# Reading a Nanobody Interface, One Mutation at a Time

The target is the LexA repressor DNA-binding domain-containing protein from Chloroflexota, and the binder is a nanobody. Residues are numbered sequentially along each chain as shown, not by an antibody scheme.

Target sequence: MSDDNPKNRDRVFEFIVEYKREHDGTAPSIKEIAQSCFLSKSTVKHHLFMLEREKRIRVVGRRAIEVIGGSWDMPDDEG

Starting nanobody: QVQLVESGGGLVQPGGSLRLSCAASGFTLSRRYASWVRQAPGEGFEWVSSIFISGKTFDGDSAKGRFTTSRDDAKNTLYLQMSNLQPEDTGVYYCATFNPSGPEDDKESWGQGTQVTVSS

The two are predicted to dock like this:
């Protein structure tokens, strides 16, 4: 199925990376991922699950996703 | 006022090429996520390609090696270069932008579309 395509998972991952870079480390919501990646919310949830299983991300909250192995500086929030 | 205007569609023979343009006004295109989406007669929308703020591009299966998406920041314009067009590529092509951190009424913007017809 095209929704389960690894290229879609990479697009979701890269969106998370870019969104966090543009928003001081804040992660995008599922709705924002779905709109920006042109995927259904259920497909987005599937890819987030797979990204976490692949140890590329860790979901810690609604707008809190850590990118594993990435060095995400949050320069405005060092205190 | 936010506006997207697609152009460059037309009638081509199979194997032909077209370059679609999407001129943006009222906002900076390079600050948004942008996609090309198409709709064949009587069908739903099909994602064609995307370009992210960084300039990274992602292509759908239907575009596979035939279409190239680009953005000209100086002209505030998104492009889709289509080659080796086939009848199944016929449809209305839309550009759409997504600004997930924008106000609710400005998070998503679509153009009115440009018709591409591939027929012998």
């Amino acid at each position: 199925m095209s929704d389960d395509n690894p290229k879609n998972r990479d697009r979701v991952f890269e969106f998370i990376v870019e969104y966090k870079r543009e928003h001081d480390g804040t992660a995008p919501s599922i709705k924002e991922i779905a709109q920006s990646c042109f995927l259904s919310k259920s497909t987005v949830k599937h890819h987030l699950f797979m990204l976490e299983r692949e140890k590329r991300i860790r979901v810690v909250g609604r707008r809190a996703i850590e990118v594993i192995g990435g060095s995400w500086d949050m320069p405005d929030d060092e205190g | 006022q936010v506006q997207l205007v697609e152009s460059g569609g037309g009638l081509v023979q199979p194997g032909g090429s077209l370059r679609l343009s999407c001129a943006a006004s009222g906002f900076t295109l390079s600050r948004r996520y942008a996609s090309w989406v198409r709709q064949a007669p009587g069908e739903g929308f099909e994602w064609v390609s995307s370009i992210f703020i960084s300039g990274k591009t992602f292509d759908g299966d239907s575009a596979k090696g035939r279409f190239t998406t680009s953005r000209d920041d100086a002209k505030n314009t998104l492009y889709l270069q289509m080659s080796n067009l086939q009848p199944e590529d016929t449809g209305v092509y839309y550009c759409a932008t997504f600004n997930p951190s924008g106000p609710e009424d400005d998070k998503e913007s679509w153009g009115q579309g440009t018709q591409v017809t591939v027929s012998s």

Every structure and every outcome below is computed, inferred from modelled complexes and how favorable their interfaces look, and none has been measured.

## Trial 1: S101T

The parent here is the starting design. The mutation S101T falls in CDR3, where the binder's S101 hydrogen-bonds to the target's H23, a loop residue, and also rests against it. Threonine keeps the hydroxyl group and adds a methyl.

The mutation is predicted to be tolerated, with no real change in either direction, so the starting design remains the parent. T101 still lies against H23, but the hydrogen bond is gone. Two contacts elsewhere also drop out: binder F45 against target F38, and the salt bridge from binder E104 to target K31. Why these losses cost so little is not clear from the contacts.

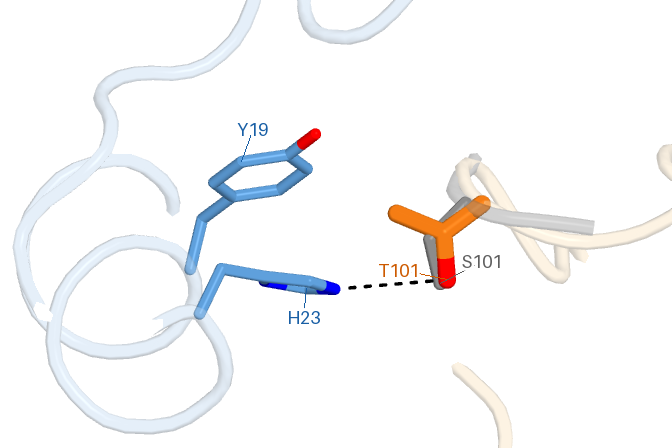
Close-up of S101T beside target residues Y19 and H23, with the old side chain in gray, the new one in orange and the target in blue. Throughout, dashed lines are the polar contacts of just the one model drawn; only those that persist from model to model count as bonds in the text.

## Trial 2: S54Y

S54Y replaces a small CDR2 residue with a large aromatic one. In the parent, S54 makes two hydrogen bonds to the target's helical residue E18, one of them through its own backbone.

This mutation is predicted to be advantageous, by a plain margin, and the design carrying Y54 becomes the new parent. Y54 gives up both hydrogen bonds to E18 but packs against E18 and R21 and hydrogen-bonds to E22. Nearby, binder R31 now forms a salt bridge with E22, and S35 touches F38, while F45 loses its contact there. A likely reason for the gain is reach: tyrosine offers a broad ring and a polar hydroxyl, enough to engage several residues where serine engaged one.

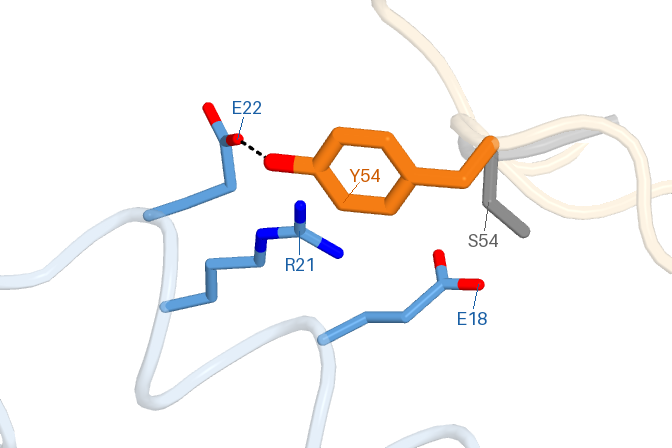
Close-up of S54Y with target residues E18, R21 and E22.

## Trial 3: I53R and Y54S

Two neighboring CDR2 residues change together. I53 contributes a backbone hydrogen bond to target E18, while Y54 makes the contacts just described with E18, R21 and E22. I53R brings in a long, positively charged side chain, and Y54S restores the starting serine.

The pair is predicted to be severely damaging, and the parent stands. The modelled complex is no longer confident, so no new contacts can be read from it. The starting design had S54 beside I53 and was still modelled in place, which suggests that Y54S alone does not account for the collapse and casts suspicion on R53. Charge does not explain it, since arginine might have been expected to suit the acidic E18 and E22.

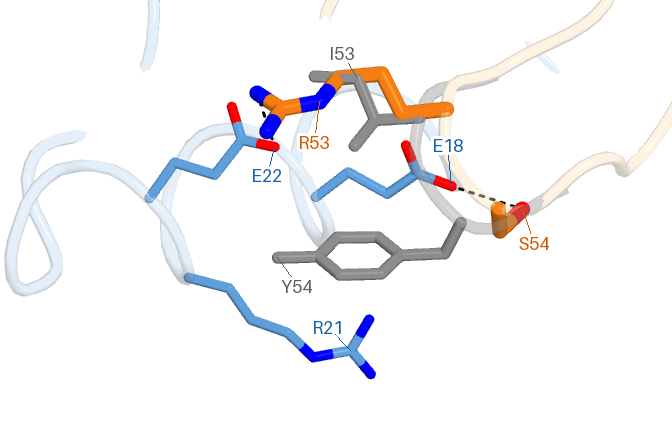
Close-up of I53R and Y54S with target residues E18, R21 and E22.

## Trial 4: F58L

F58 sits in CDR2 and packs against the target's R11 and E14, both on a helix. F58L keeps the position hydrophobic but swaps a flat aromatic ring for a smaller, branched side chain.

The prediction is strongly unfavorable: the mutation is severely damaging, and the parent keeps F58. The model loses its confident placement of the nanobody, leaving no reliable contacts for L58. The likely reason is the loss of the ring, whose broad face can cover the carbon chains of R11 and E14 better than leucine can.

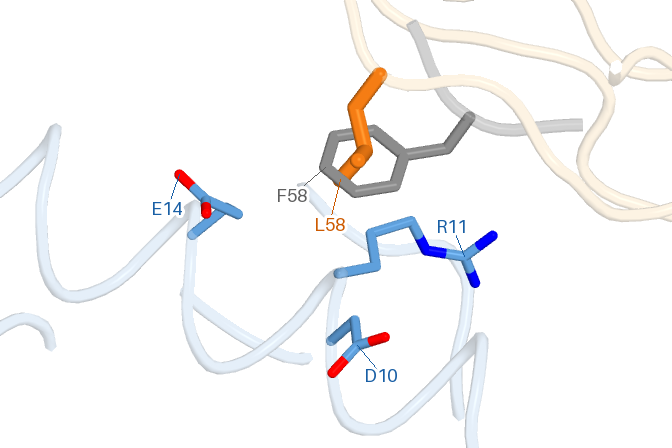
Close-up of F58L with target residues D10, R11 and E14.

## Trial 5: F58K

The same position is changed again in the same parent, this time to lysine. F58K removes the ring that packs on R11 and E14 and puts a flexible, positively charged chain in its place. An acidic neighbor, E14, might welcome that charge; two basic ones, R11 and K7, might not.

This too is predicted to be severely damaging, and F58 is retained. Again there is no trustworthy arrangement from which to read contacts. Leucine and lysine share little except the absence of an aromatic ring, so the simplest inference covering both results is that the ring itself matters here.

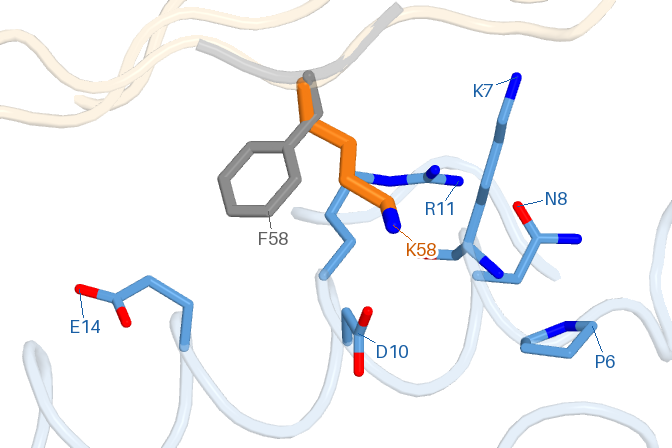
Close-up of F58K, laid onto the earlier design's pose, with target residues P6, K7, N8, D10, R11 and E14.

## Trial 6: D59A

D59, next along in CDR2, lies near the target's K7 but makes only a marginal contact with it in the parent. D59A trims the acidic side chain to a single methyl and removes its negative charge.

The mutation is predicted to be tolerated, leaving the ranking about level, and the parent is not replaced. A59 is just as peripheral, with the same slight contact to K7. The probable reason is that the aspartate was doing little: opposite charges help only when they come close enough to interact, and this pair shows no salt bridge.

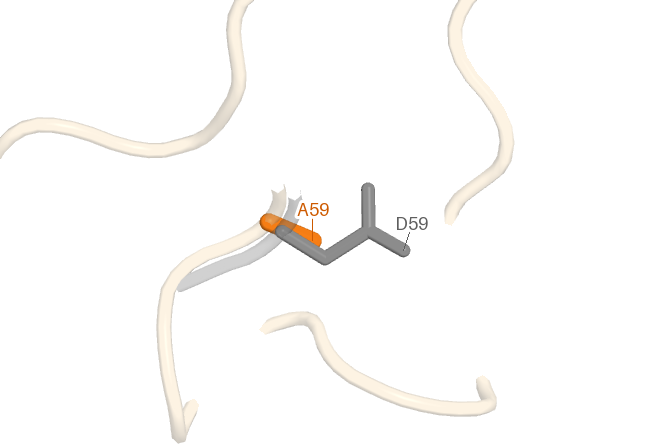
Close-up of D59A, where no target residue is close enough to be drawn.

## Trial 7: F98L

Attention moves to CDR3, where F98 packs against E32, Q35 and S36 of the target. F98L exchanges the aromatic ring for leucine's smaller hydrophobic side chain.

Computed binding suffers heavily: the mutation is predicted to be severely damaging, and F98 stays in the parent. The complex can no longer be modelled with confidence, so L98 has no dependable contacts to describe. Leucine is still hydrophobic, so the likelier loss is the ring's broad surface, which had spanned several target residues.

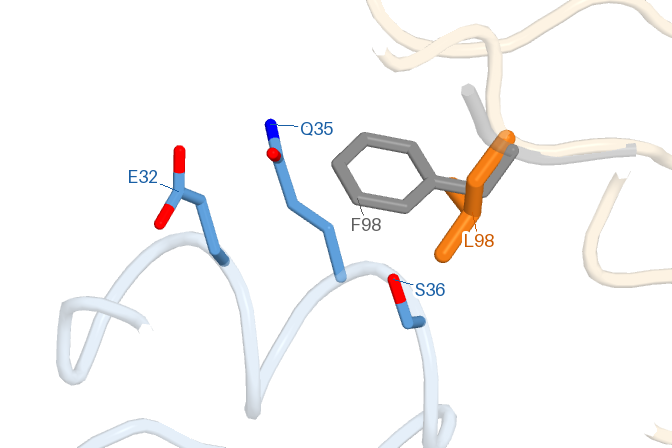
Close-up of F98L, laid onto the earlier design's pose, with target residues E32, Q35 and S36.

## Trial 8: S50Y

S50 is a small CDR2 residue that only grazes the target's R11. S50Y adds a large ring and a hydroxyl at this quiet spot, the same exchange of serine for tyrosine that was made at position 54.

Here it is predicted to be severely damaging, and the parent is unchanged. No confident binding arrangement survives. A reasonable inference is that the space around S50 suits a small side chain and that the bulk of tyrosine disturbs the fit.

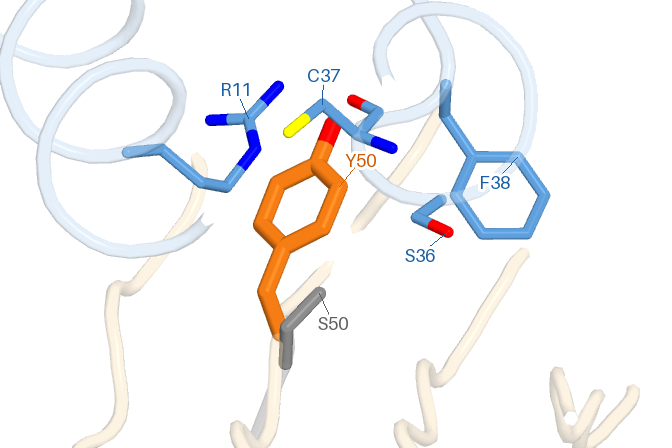
Close-up of S50Y, laid onto the earlier design's pose, with target residues R11, S36, C37 and F38.

## Trial 9: I53L

I53L is a subtle change: leucine has the same number of carbons as isoleucine but branches one carbon farther out. In the parent, I53 contributes its backbone hydrogen bond to E18 and no notable side-chain contact.

The mutation is predicted to be advantageous, a plain improvement, and L53 enters the parent. The backbone hydrogen bond to E18 is preserved, and the side chain now packs against E22. That added contact is the likely source of the gain, with leucine's different shape letting it cover the carbon chain of E22.

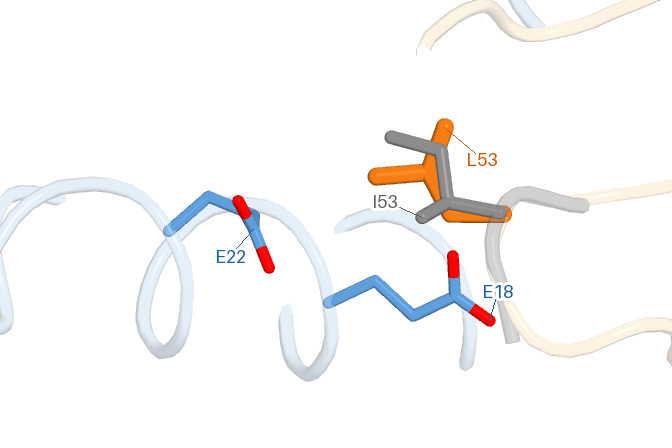
Close-up of I53L with target residues E18 and E22.

## Trial 10: L53K and F98Y

This trial joins a CDR2 mutation to a CDR3 mutation. L53 holds its backbone hydrogen bond to E18 and packs on E22; F98 packs on Q35 and S36. L53K introduces a positive charge near those two glutamates, while F98Y keeps the ring and adds a hydroxyl.

Together they are predicted to be severely damaging, so the parent keeps L53 and F98. The model offers no confident pose for the double mutant, and this trial cannot say which mutation is responsible. It is, however, the second pair with a basic residue at position 53 to fail, despite the acidic surroundings.

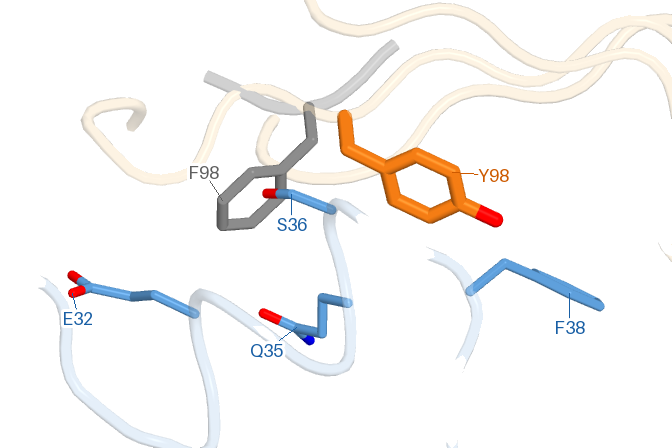
Close-up of F98Y, one of the two mutations, with target residues E32, Q35, S36 and F38.

## Trial 11: F98Y and E108R

F98Y returns, now paired with E108R, also in CDR3. F98 packs on Q35 and S36, whereas E108 has no steady contact with the target. E108R reverses the charge and lengthens the side chain.

The pair is predicted to be advantageous, a plain step up, and both mutations pass into the new parent. Y98 packs on E32, Q35 and S36. R108 hydrogen-bonds to Q35, including its backbone, and packs against F38. The probable reason is that arginine's long, polar side chain can bond and pack at once, turning an idle position into a working one, although the contribution of Y98 is not separated from it.

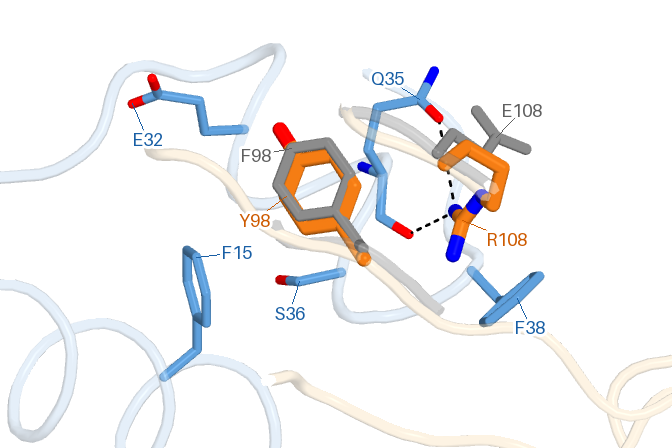
Close-up of F98Y and E108R with target residues F15, E32, Q35, S36 and F38.

## Trial 12: T57I

T57 lies in CDR2 but has no steady contact with the target. T57I trades its hydroxyl for a larger, purely hydrophobic side chain.

The change is predicted to be tolerated, ranking about even with the parent, which is kept. I57 also makes no steady contact. Elsewhere the changes are mixed: Y98 gains F15, W110 gains F38, and R108 packs on Q35 but loses a hydrogen bond to it, while P100 no longer packs on E32. A position this detached from the target probably has little direct influence on binding.

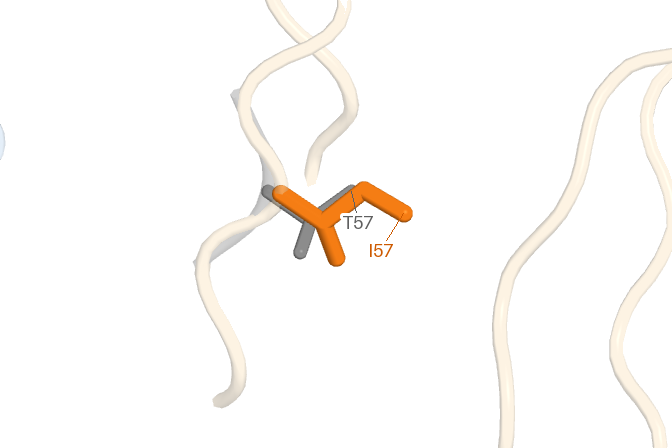
Close-up of T57I, where no target residue is close enough to be drawn.

## Trial 13: Y98F and R108H

Both CDR3 positions from Trial 11 change again. Y98 packs on E32, Q35 and S36; R108 hydrogen-bonds to Q35 and packs on F38. Y98F removes only a hydroxyl, while R108H substitutes a shorter, ring-shaped side chain.

The combination is predicted to be damaging, by a plain margin, and the parent retains Y98 and R108. F98 keeps the same three packing partners. H108 packs on Q35 but loses the hydrogen bonds and the contact with F38, even as binder K56 gains a salt bridge with E14. The visible losses are at position 108, probably because histidine is shorter, but the two effects remain untested apart.

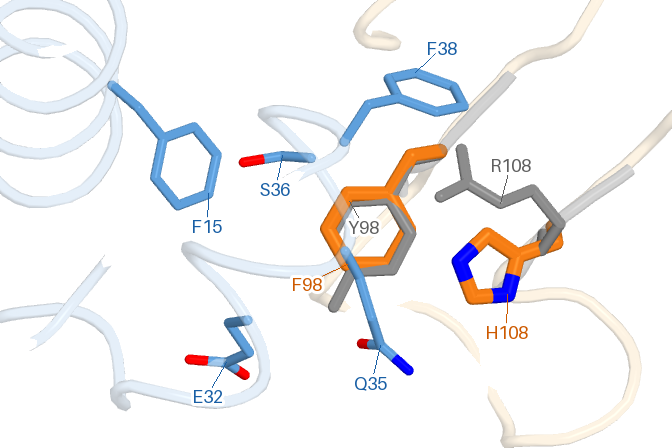
Close-up of Y98F and R108H with target residues F15, E32, Q35, S36 and F38.

## Trial 14: P100F

P100 in CDR3 packs on the target's Y19 and E32. P100F replaces this compact, rigid residue with a large aromatic one.

The result is predicted to be damaging, plainly though not drastically, and P100 remains. Yet F100 gains much locally: it packs on F15, E18, Y19 and E22 and makes a backbone hydrogen bond to H23. Other gains include a hydrogen bond from Y33 to R11. The cost appears in CDR2, where L53 loses both its contacts, with E18 and E22, and Y54 no longer packs on E18. The larger ring may claim space at the expense of those established contacts.

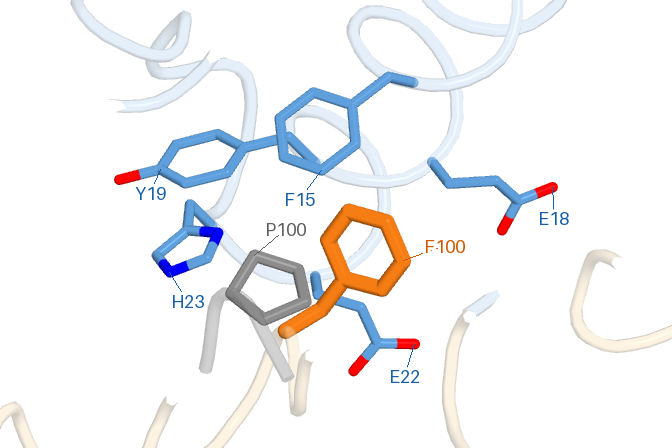
Close-up of P100F, with the old binder laid onto the new pose, and target residues F15, E18, Y19, E22 and H23.

## Trial 15: Y98H

Y98H changes position 98 alone. The parent's Y98 packs on E32, Q35 and S36; histidine is also aromatic, but smaller and more polar.

The mutation is predicted to be damaging to a plain degree, so Y98 is kept. H98 packs on Q35 and S36 and gains a hydrogen bond to S36, but it loses E32. R108 also loses its side-chain hydrogen bond to Q35 and its packing on F38. Histidine's smaller ring likely covers less of the surface, and one new hydrogen bond does not make up the difference.

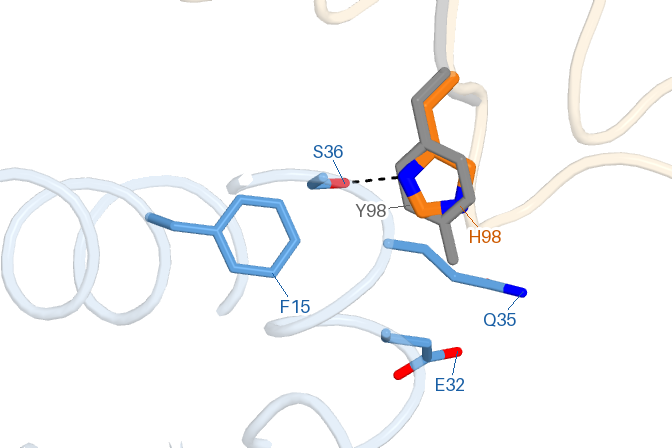
Close-up of Y98H with target residues F15, E32, Q35 and S36.

## Trial 16: Y33D and Y54H

Two tyrosines are replaced together. In CDR1, Y33 packs on F15 and hydrogen-bonds to E18; in CDR2, Y54 packs on E18 and R21 and hydrogen-bonds to E22. Y33D substitutes a short, negatively charged side chain, and Y54H a smaller ring.

The pair is predicted to be severely damaging, and both tyrosines stay in the parent. No confident pose remains to show new contacts. An aspartate facing hydrophobic F15 and acidic E18 looks unfavorable, but the trial does not separate its effect from that of H54.

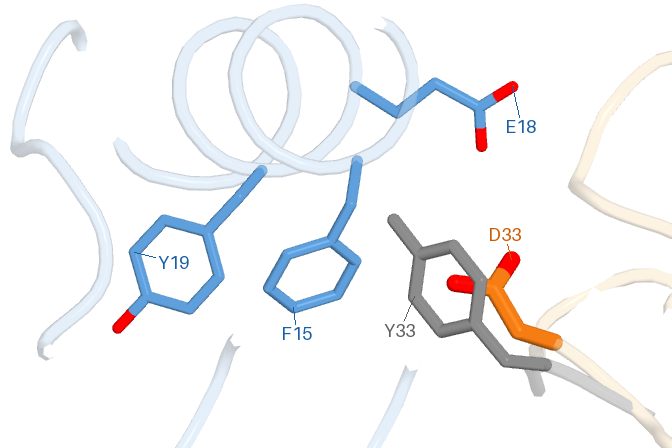
Close-up of Y33D, one of the two mutations, laid onto the earlier design's pose, with target residues F15, E18 and Y19.

## Trial 17: S101D

Position 101 is revisited. S101 hydrogen-bonds to the target's H23 in the parent. S101D keeps a small polar side chain but gives it a negative charge.

The mutation is predicted to be advantageous, a plain gain, and D101 joins the design. It keeps the hydrogen bond to H23 and packs against that residue as well; K56 also gains a salt bridge with E14. A likely reason is that aspartate pairs well with histidine, which can carry a positive charge.

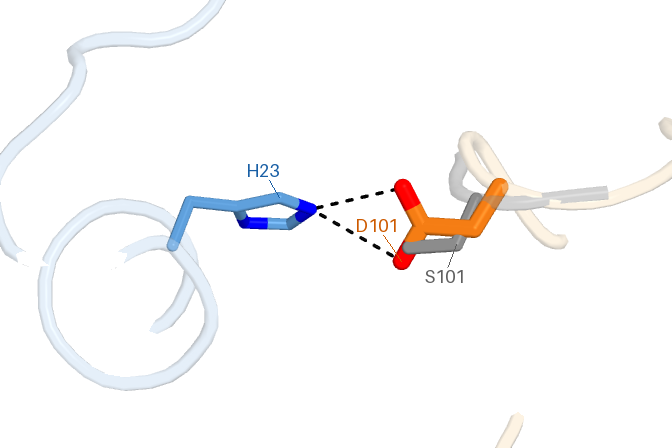
Close-up of S101D with target residue H23.

## The best design

The best design overall is the one from Trial 17. It differs from the start by L53, Y54, Y98, D101 and R108, and is predicted to be far better than the starting nanobody, with a confidently modelled interface.

Final nanobody: QVQLVESGGGLVQPGGSLRLSCAASGFTLSRRYASWVRQAPGEGFEWVSSIFLYGKTFDGDSAKGRFTTSRDDAKNTLYLQMSNLQPEDTGVYYCATYNPDGPEDDKRSWGQGTQVTVSS

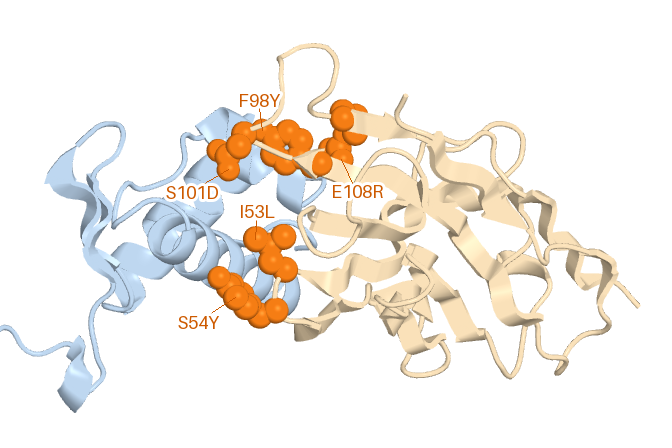
The whole final complex, with the target in pale blue, the binder in pale orange and the side chains that differ from the start shown as orange spheres.

## What this target wants from a binder

The predictions favor a nanobody that lays aromatic and hydrophobic side chains along the target's helical surface and adds polar groups where they have a definite partner.

In CDR2, position 58 needs an aromatic ring over R11 and E14; neither leucine nor lysine replaces phenylalanine. Position 54 favors tyrosine over serine for its reach to E18, R21 and E22. Position 53 favors leucine over isoleucine, and basic residues are best avoided there, though both were tried only in pairs. Position 50 should stay small.

In CDR3, position 98 wants a large aromatic ring against E32, Q35 and S36. Leucine and histidine both fall short, while the choice between phenylalanine and tyrosine is unsettled because they were compared only alongside other changes. Position 108 appears to favor arginine, which bonds to Q35 and packs on F38, again with the doubt that comes from paired mutations. Position 100 favors compact proline, and position 101 favors aspartate facing H23. In CDR1, tyrosine at 33 is the safer choice, since its replacement by aspartate failed only in company with another mutation.

Positions 57 and 59 tolerate the changes tried and offer little direct leverage. The broader caution is to judge the whole interface: a new side chain can gain contacts of its own, as F100 does, and still leave the predicted complex worse.